Interviewer: The target is a dinitrogenase iron-molybdenum cofactor biosynthesis domain-containing protein from Desulfobacterales.

Target sequence: MIRIAIPVFHKRVSPVLDNCTRLLIIDFDQDSEISRQEISLVKFSLVERFNLIKKMNVNVIICCAISEVMDYMIHGTDIQLICGIVGDVNQVLAAHLSNQLDDASFNMPG

Starting minibinder: MARDSLDDVLLRLAAFLDDPDPSEDVLEELKEEFPSQDSEAIEKAFRFVLKARKDPEKRRELQREAHRKAREKGYRWR

Here is the predicted structure of the unmutated complex.
């Protein structure tokens, strides 16, 4: 089972993990989604966000931008961090499962 | 701390630059997320981005501006 966390704003990947207001948590067994939940982060500090992600046993983070501090904290864990991702969350998840996230349509230019 | 910069509102709106039809409840969420910002300024930014992004050249300019502001704030994606 793989647990993926994505910062979201509406149906899209939120631009910055550090200040996103909602975190989508999705559980997969192989290629089958078995659950999803959204967690409000509105009142969470940077450290509280990181501690939540760890406490929930997240395996993969798919996001766009993050701060150096958040990057450093995640780098101290075994969580896989995939940065620079943009687009519709469901399309991003489908692309991740089919190993197509490197397509230009899902990545920030530059 | 508070996320009270209009730049932060514009960064959040960058998520919709290539969305063909974003929901009107995005505006209400923005007002709730940035309560110390002038609601009228938030609405003007929202309407401006939604209108301007329909032009591909302006959309690309808005994307570059959002990326530049994110880097100025110390955010990274590589």
């Amino acid at each position: 089972m793989i647990r993926i966390a994505i910062p979201v704003f509406h149906k899209r990947v939120s631009p910055v993990l550090d200040n996103c207001t909602r975190l989508l948590i999705i559980d997969f067994d192989q290629d089958s989604e078995i659950s999803r939940q959204e967690i409000s982060l509105v009142k969470f500090s940077l450290v509280e966000r990181f501690n939540l992600i760890k406490k929930m046993n997240v395996n993969v983070i798919i996001c766009c931008a993050i701060s150096e501090v958040m990057d450093y904290m995640i780098h101290g864990t075994d969580i896989q961090l995939i940065c620079g991702i943009v687009g519709d969350v469901n399309q991003v998840l489908a692309a991740h499962l089919s190993n197509q996230l490197d397509d230009a349509s899902f990545n920030m230019p530059g | 701390m508070a996320r009270d910069s209009l730049d932060d509102v514009l960064l959040r709106l960058a998520a919709f630059l290539d969305d063909p039809d974003p929901s009107e409840d995005v505006l209400e969420e923005l007002k709730e997320e940035f309560p110390s910002q002038d609601s009228e300024a938030i609405e003007k930014a929202f309407r401006f981005v939604l209108k301007a992004r329909k032009d591909p050249e302006k959309r690309r300019e808005l994307q570059r501006e959002a990326h530049r502001k994110a880097r100025e704030k110390g955010y990274r994606w590589r």

Designer: Every structure and binding outcome here is predicted, not measured.

Interviewer: Binder E33 lies against target F9 and hydrogen-bonds to T21, while binder H67 meets target M108 and P109. Could E33M/H67D give a tighter hold?

Designer: No, a far looser predicted hold, with no reliable placement of the binder. Losing the hydrogen bond or putting a charge beside nonpolar residues could be responsible.

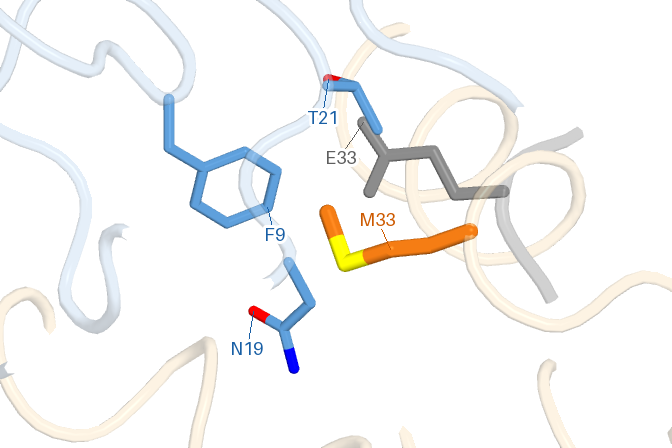
E33M near target F9, N19 and T21, with the old side chain gray, the new one orange and target residues blue. These views use one predicted model apiece and draw its polar contacts as dashes; only those that persist from model to model count as bonds in the text.

Interviewer: Binder D8 grazes target N19, and binder V26 rests on target F9 and H10. Does binding survive D8T/V26S intact?

Designer: No, predicted binding weakens sharply, and no dependable complex emerges. Serine may be too small and polar for those rings, though D8T could contribute.

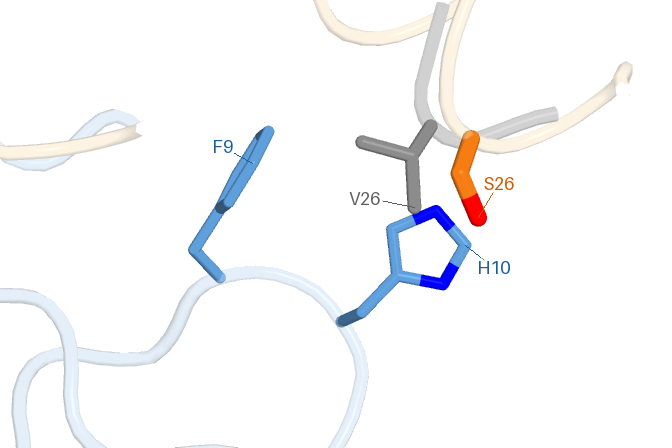
V26S, overlaid on the earlier design's pose, beside target F9 and H10.

Interviewer: In the binder's first helix, A15 touches target P15, and its backbone hydrogen-bonds to target R12. How does A15P change binding?

Designer: It erodes predicted binding and leaves the binder's position uncertain. Proline lacks an amide hydrogen and probably distorts the helix.

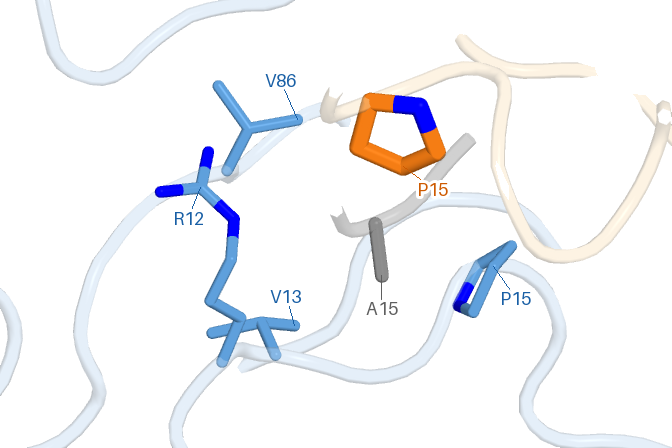
A15P among target R12, V13, P15 and V86.

Interviewer: Back to binder V26, on the second helix against target F9 and H10. Does V26G reduce affinity?

Designer: Yes, it reduces predicted affinity. Glycine hardly reaches either ring, and binder E29 loses its hydrogen bond to target H10. Glycine likely leaves a gap and makes the helix more flexible.

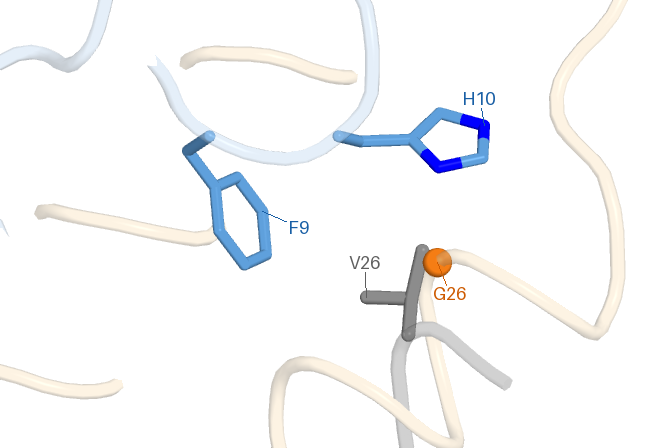
V26G beside target F9 and H10.

Interviewer: On that helix, binder E33 contacts target F9 and T21. What does E33D do to the interaction?

Designer: It tightens the modelled interaction and enters the working design. Aspartate keeps the hydrogen bond to target T21 but leaves F9, and binder H67 leaves target M108 and P109. The shorter side chain may make that bond while giving up less freedom.

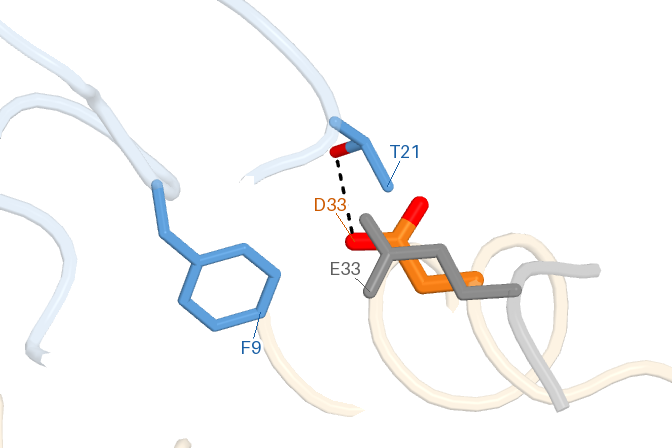
E33D beside target F9 and T21.

Interviewer: Binder V26 meets target F9 and H10, and Y75, in the binder's tail, covers target V16, D18, I66 and S67. Could V26Y/Y75W tighten the hold?

Designer: No, the computed hold is much looser. The new tyrosine still meets both rings, and tryptophan trades target D18 for N19, but binder F16 loses target H10 and R12. Either larger side chain might displace its neighbours.

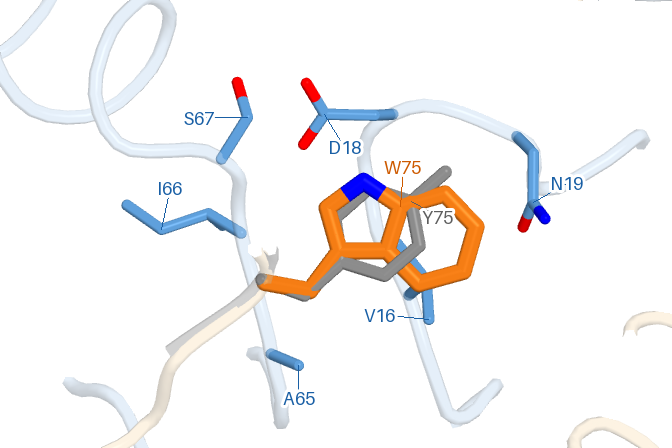
Y75W near target V16, D18, N19, I66 and S67.

Interviewer: Binder R12, on the first helix, lies along target F9 and hydrogen-bonds to the backbone of N19. Does binding survive R12A?

Designer: No, it weakens greatly in the prediction. Alanine only skims target F9 and P15. Arginine's long stem and hydrogen-bonding tip both appear useful.

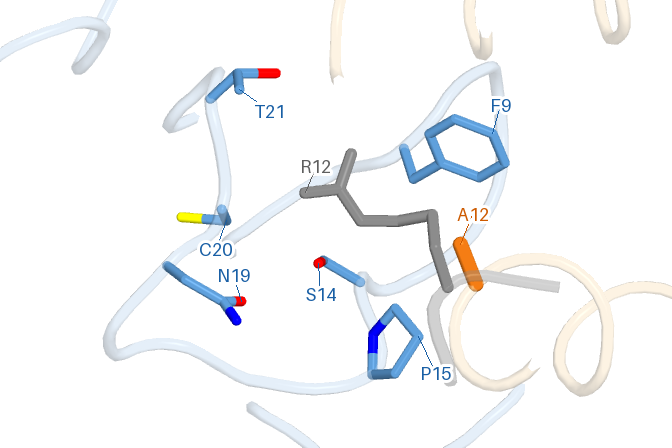
R12A near target F9, P15 and N19.

Interviewer: In the tail, binder R76 pairs backbones with target I66, touches E68 and forms a salt bridge with D71. How does R76Y change binding?

Designer: It leaves predicted binding about as is, so the working design keeps arginine. Tyrosine preserves the backbone pairing, touches target E68 and hydrogen-bonds to D71, suggesting the positive charge is dispensable.

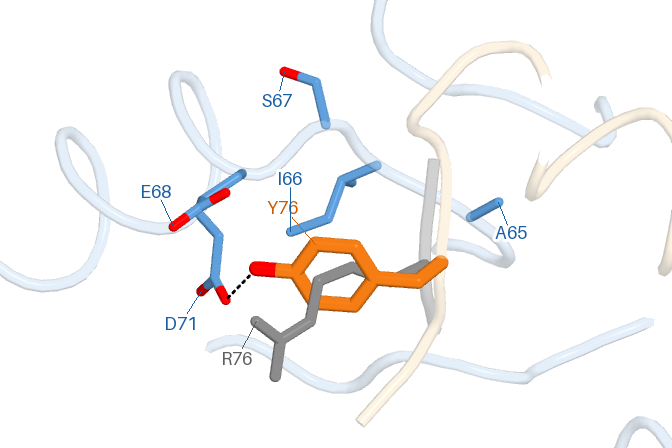
R76Y beside target I66, E68 and D71.

Interviewer: Binder P22, in a loop, has no lasting target contact, and binder H67, on the fourth helix, now touches target G110. Does P22D/H67M reduce affinity?

Designer: No, expected affinity stays similar, and neither replacement is kept. Methionine meets target M108, while binder D18 loses its salt bridge to target R12. Gains and losses may cancel.

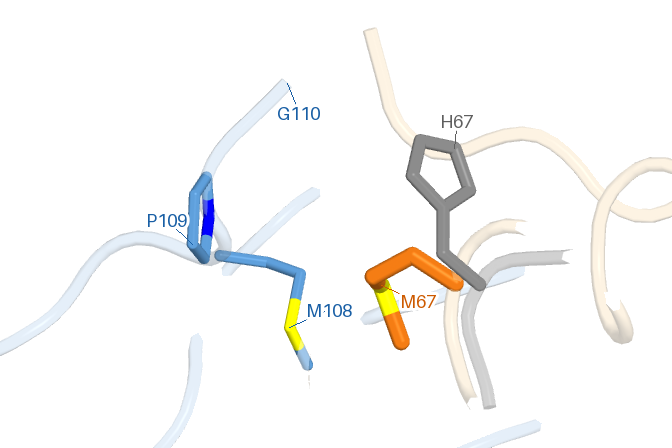
H67M near target M108, P109 and G110.

Interviewer: Binder A14 brushes target P15, and binder V26 sits against target F9 and H10. What does A14T/V26I do to the interaction?

Designer: It tightens the predicted interaction, and both replacements join the working design. Their own partners are unchanged, but binder L11 reaches target V16, and binder H67 regains target M108 and P109. Isoleucine may fit the rings more snugly, though this round cannot separate its effect from threonine's.

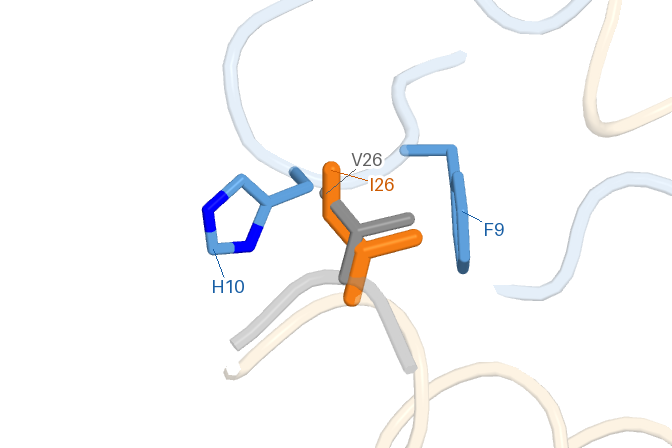
V26I beside target F9 and H10.

Interviewer: Binder A70, on the fourth helix, makes no consistent contact with the target. Could A70M give a tighter hold?

Designer: Yes, a tighter predicted hold, so it is carried forward. Methionine reaches target A65 and M108, although binder L11 slips off target V16. The flexible, nonpolar chain probably fills space that alanine leaves empty.

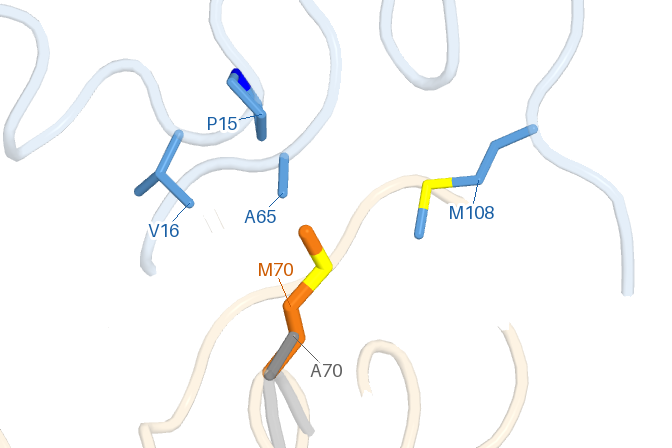
A70M among target P15, V16, A65 and M108.

Interviewer: Binder A15 sits against target P15, its backbone bonded to target R12. Does binding survive A15Y intact?

Designer: No, modelled binding weakens severely. Tyrosine touches target P15, C64 and V86, but the backbone bond disappears, as does one between binder H67 and target P109. The ring may wedge the proteins apart despite its added contacts.

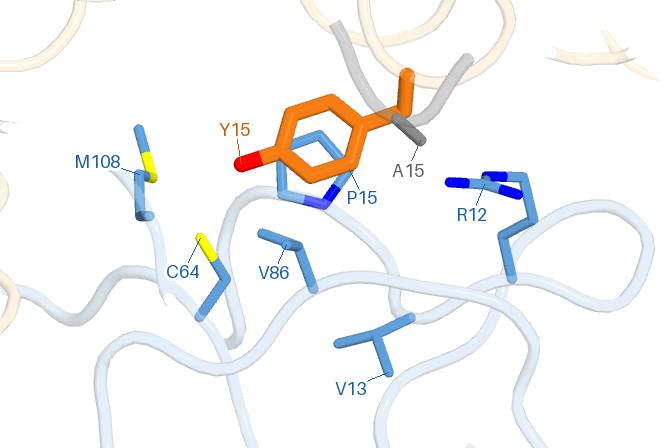
A15Y near target R12, P15, C64 and V86.

Interviewer: Binder R12 and L30 both lean on target F9, and the arginine also bonds to target N19. How does R12N/L30A change binding?

Designer: It erodes predicted binding heavily. Asparagine keeps target F9 but bonds to S14 instead of N19, while alanine scarcely reaches F9. Shortening either side chain could loosen this patch.

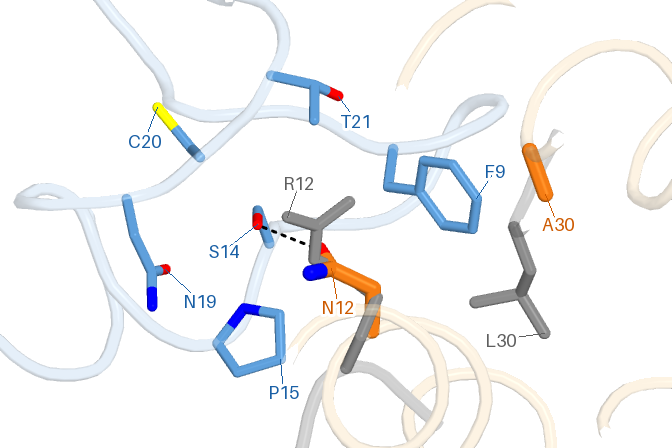
R12N/L30A around target F9, S14 and N19.

Interviewer: Binder R76 pairs backbones with target I66 and forms salt bridges to E68 and D71. Binder W77 covers target A65 and M108 and pairs backbones with G84. Does R76W/W77L reduce affinity?

Designer: Yes, it reduces computed affinity. The new tryptophan keeps the target I66 pairing and hydrogen-bonds to D71. Leucine touches target C64, A65 and M108 but loses G84. Since binder position 76 tolerates tyrosine, I suspect W77L, though it is not isolated.

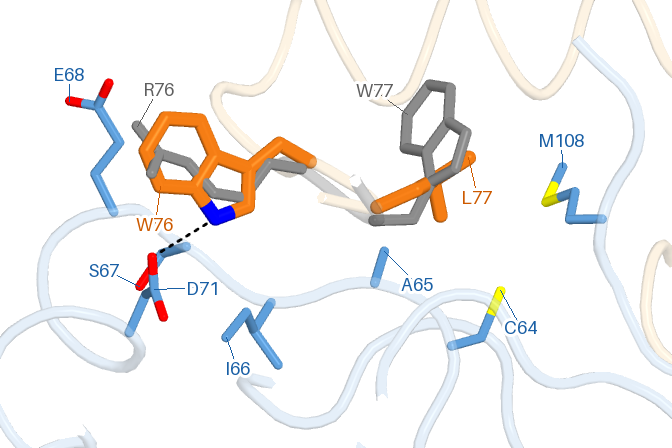
R76W/W77L near target C64, A65, I66, E68, D71 and M108.

Interviewer: Binder L11, on the first helix, just grazes target P15. What does L11F do to the interaction?

Designer: It greatly loosens the predicted interaction. Phenylalanine reaches target V16, but binder M70 loses target A65 and binder S23 loses target H10. The rigid ring may shift how the helices sit.

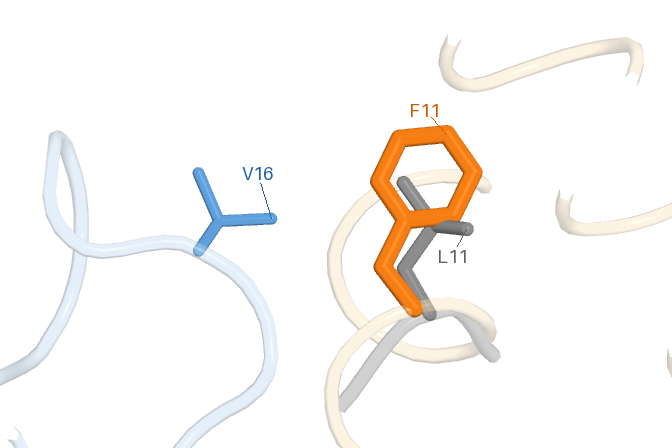
L11F beside target V16.

Interviewer: Binder L30, on the second helix, rests against target F9. Could L30A alone give a tighter hold?

Designer: No, the expected hold is looser. Alanine nearly loses target F9. New polar contacts, including a salt bridge from binder D33 to target R22, apparently cannot replace leucine's nonpolar cover.

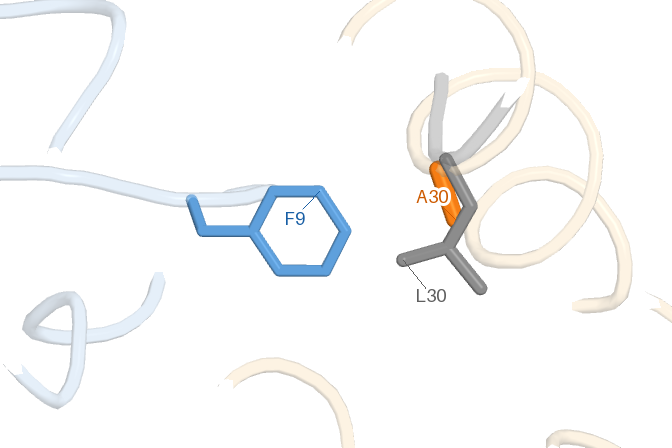
L30A beside target F9.

Interviewer: Binder L11 skims target P15, and binder Q63, on the fourth helix, touches target P109. Does binding survive L11I/Q63F?

Designer: Yes, it is predicted to stay intact, but the working design does not change. Isoleucine brushes target P15 and V16, and phenylalanine meets M108 and P109. Any gain may be offset as binder D18 loses its salt bridge and binder M70 leaves target A65.

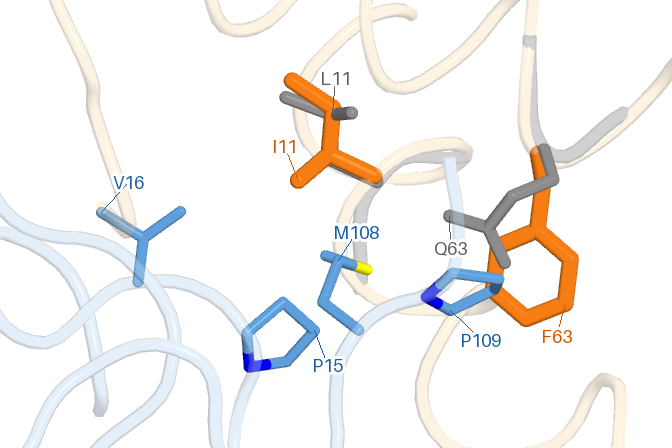
L11I/Q63F near target P15, V16, M108 and P109.

Interviewer: Binder R12 spans target F9 and the backbone of N19. How does R12N alone change binding?

Designer: It erodes predicted binding sharply, even with binder L30 in place. Asparagine again touches target F9 and bonds to S14, while binder A15 loses target P15 and binder I26 loses target F9. As with alanine, the missing reach to target N19 is a likely cause.

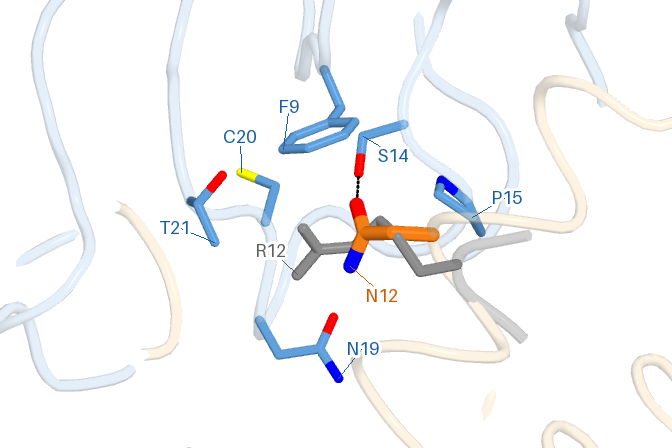
R12N near target F9, S14, P15 and N19.

Interviewer: Which design comes out best overall?

Designer: The one carrying A14T/V26I/E33D/A70M, predicted to bind far better than the start, with a confidently modelled interface.

Its sequence: MARDSLDDVLLRLTAFLDDPDPSEDILEELKEDFPSQDSEAIEKAFRFVLKARKDPEKRRELQREAHRKMREKGYRWR

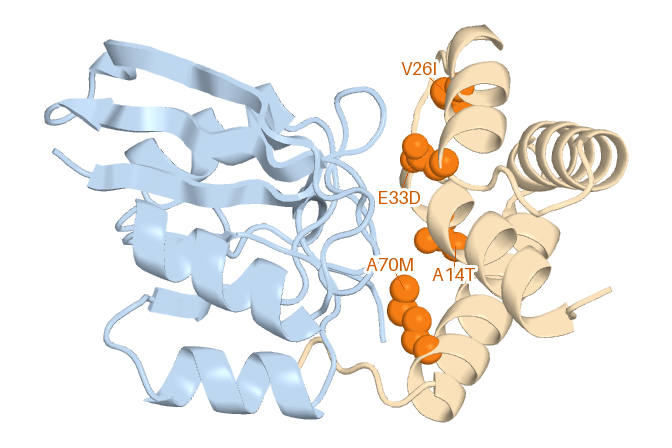
The final complex, with the target pale blue, the binder pale orange and the A14T/V26I/E33D/A70M side chains as orange spheres.

Interviewer: What does this target want from a binder?

Designer: The predictions favor close cover of target F9 and H10, supplied by binder F16, I26, E29 and L30, with medium-sized aliphatic side chains at 26 and 30. They also favor arginine at binder position 12 to reach the backbone of target N19, aspartate at binder 33 for target T21, and methionine at binder 70 for target A65 and M108. Binder Y75, R76 and W77 complete the interface through aromatic packing and backbone bonds to target I66 and G84, and position 76 accepts tyrosine too.

On the binder, the predictions argue against shortening R12 or L30, glycine at 26, proline at 15, and aromatic bulk at 11 or 15. Added size seems to help where it fills an empty space without dislodging the main contacts.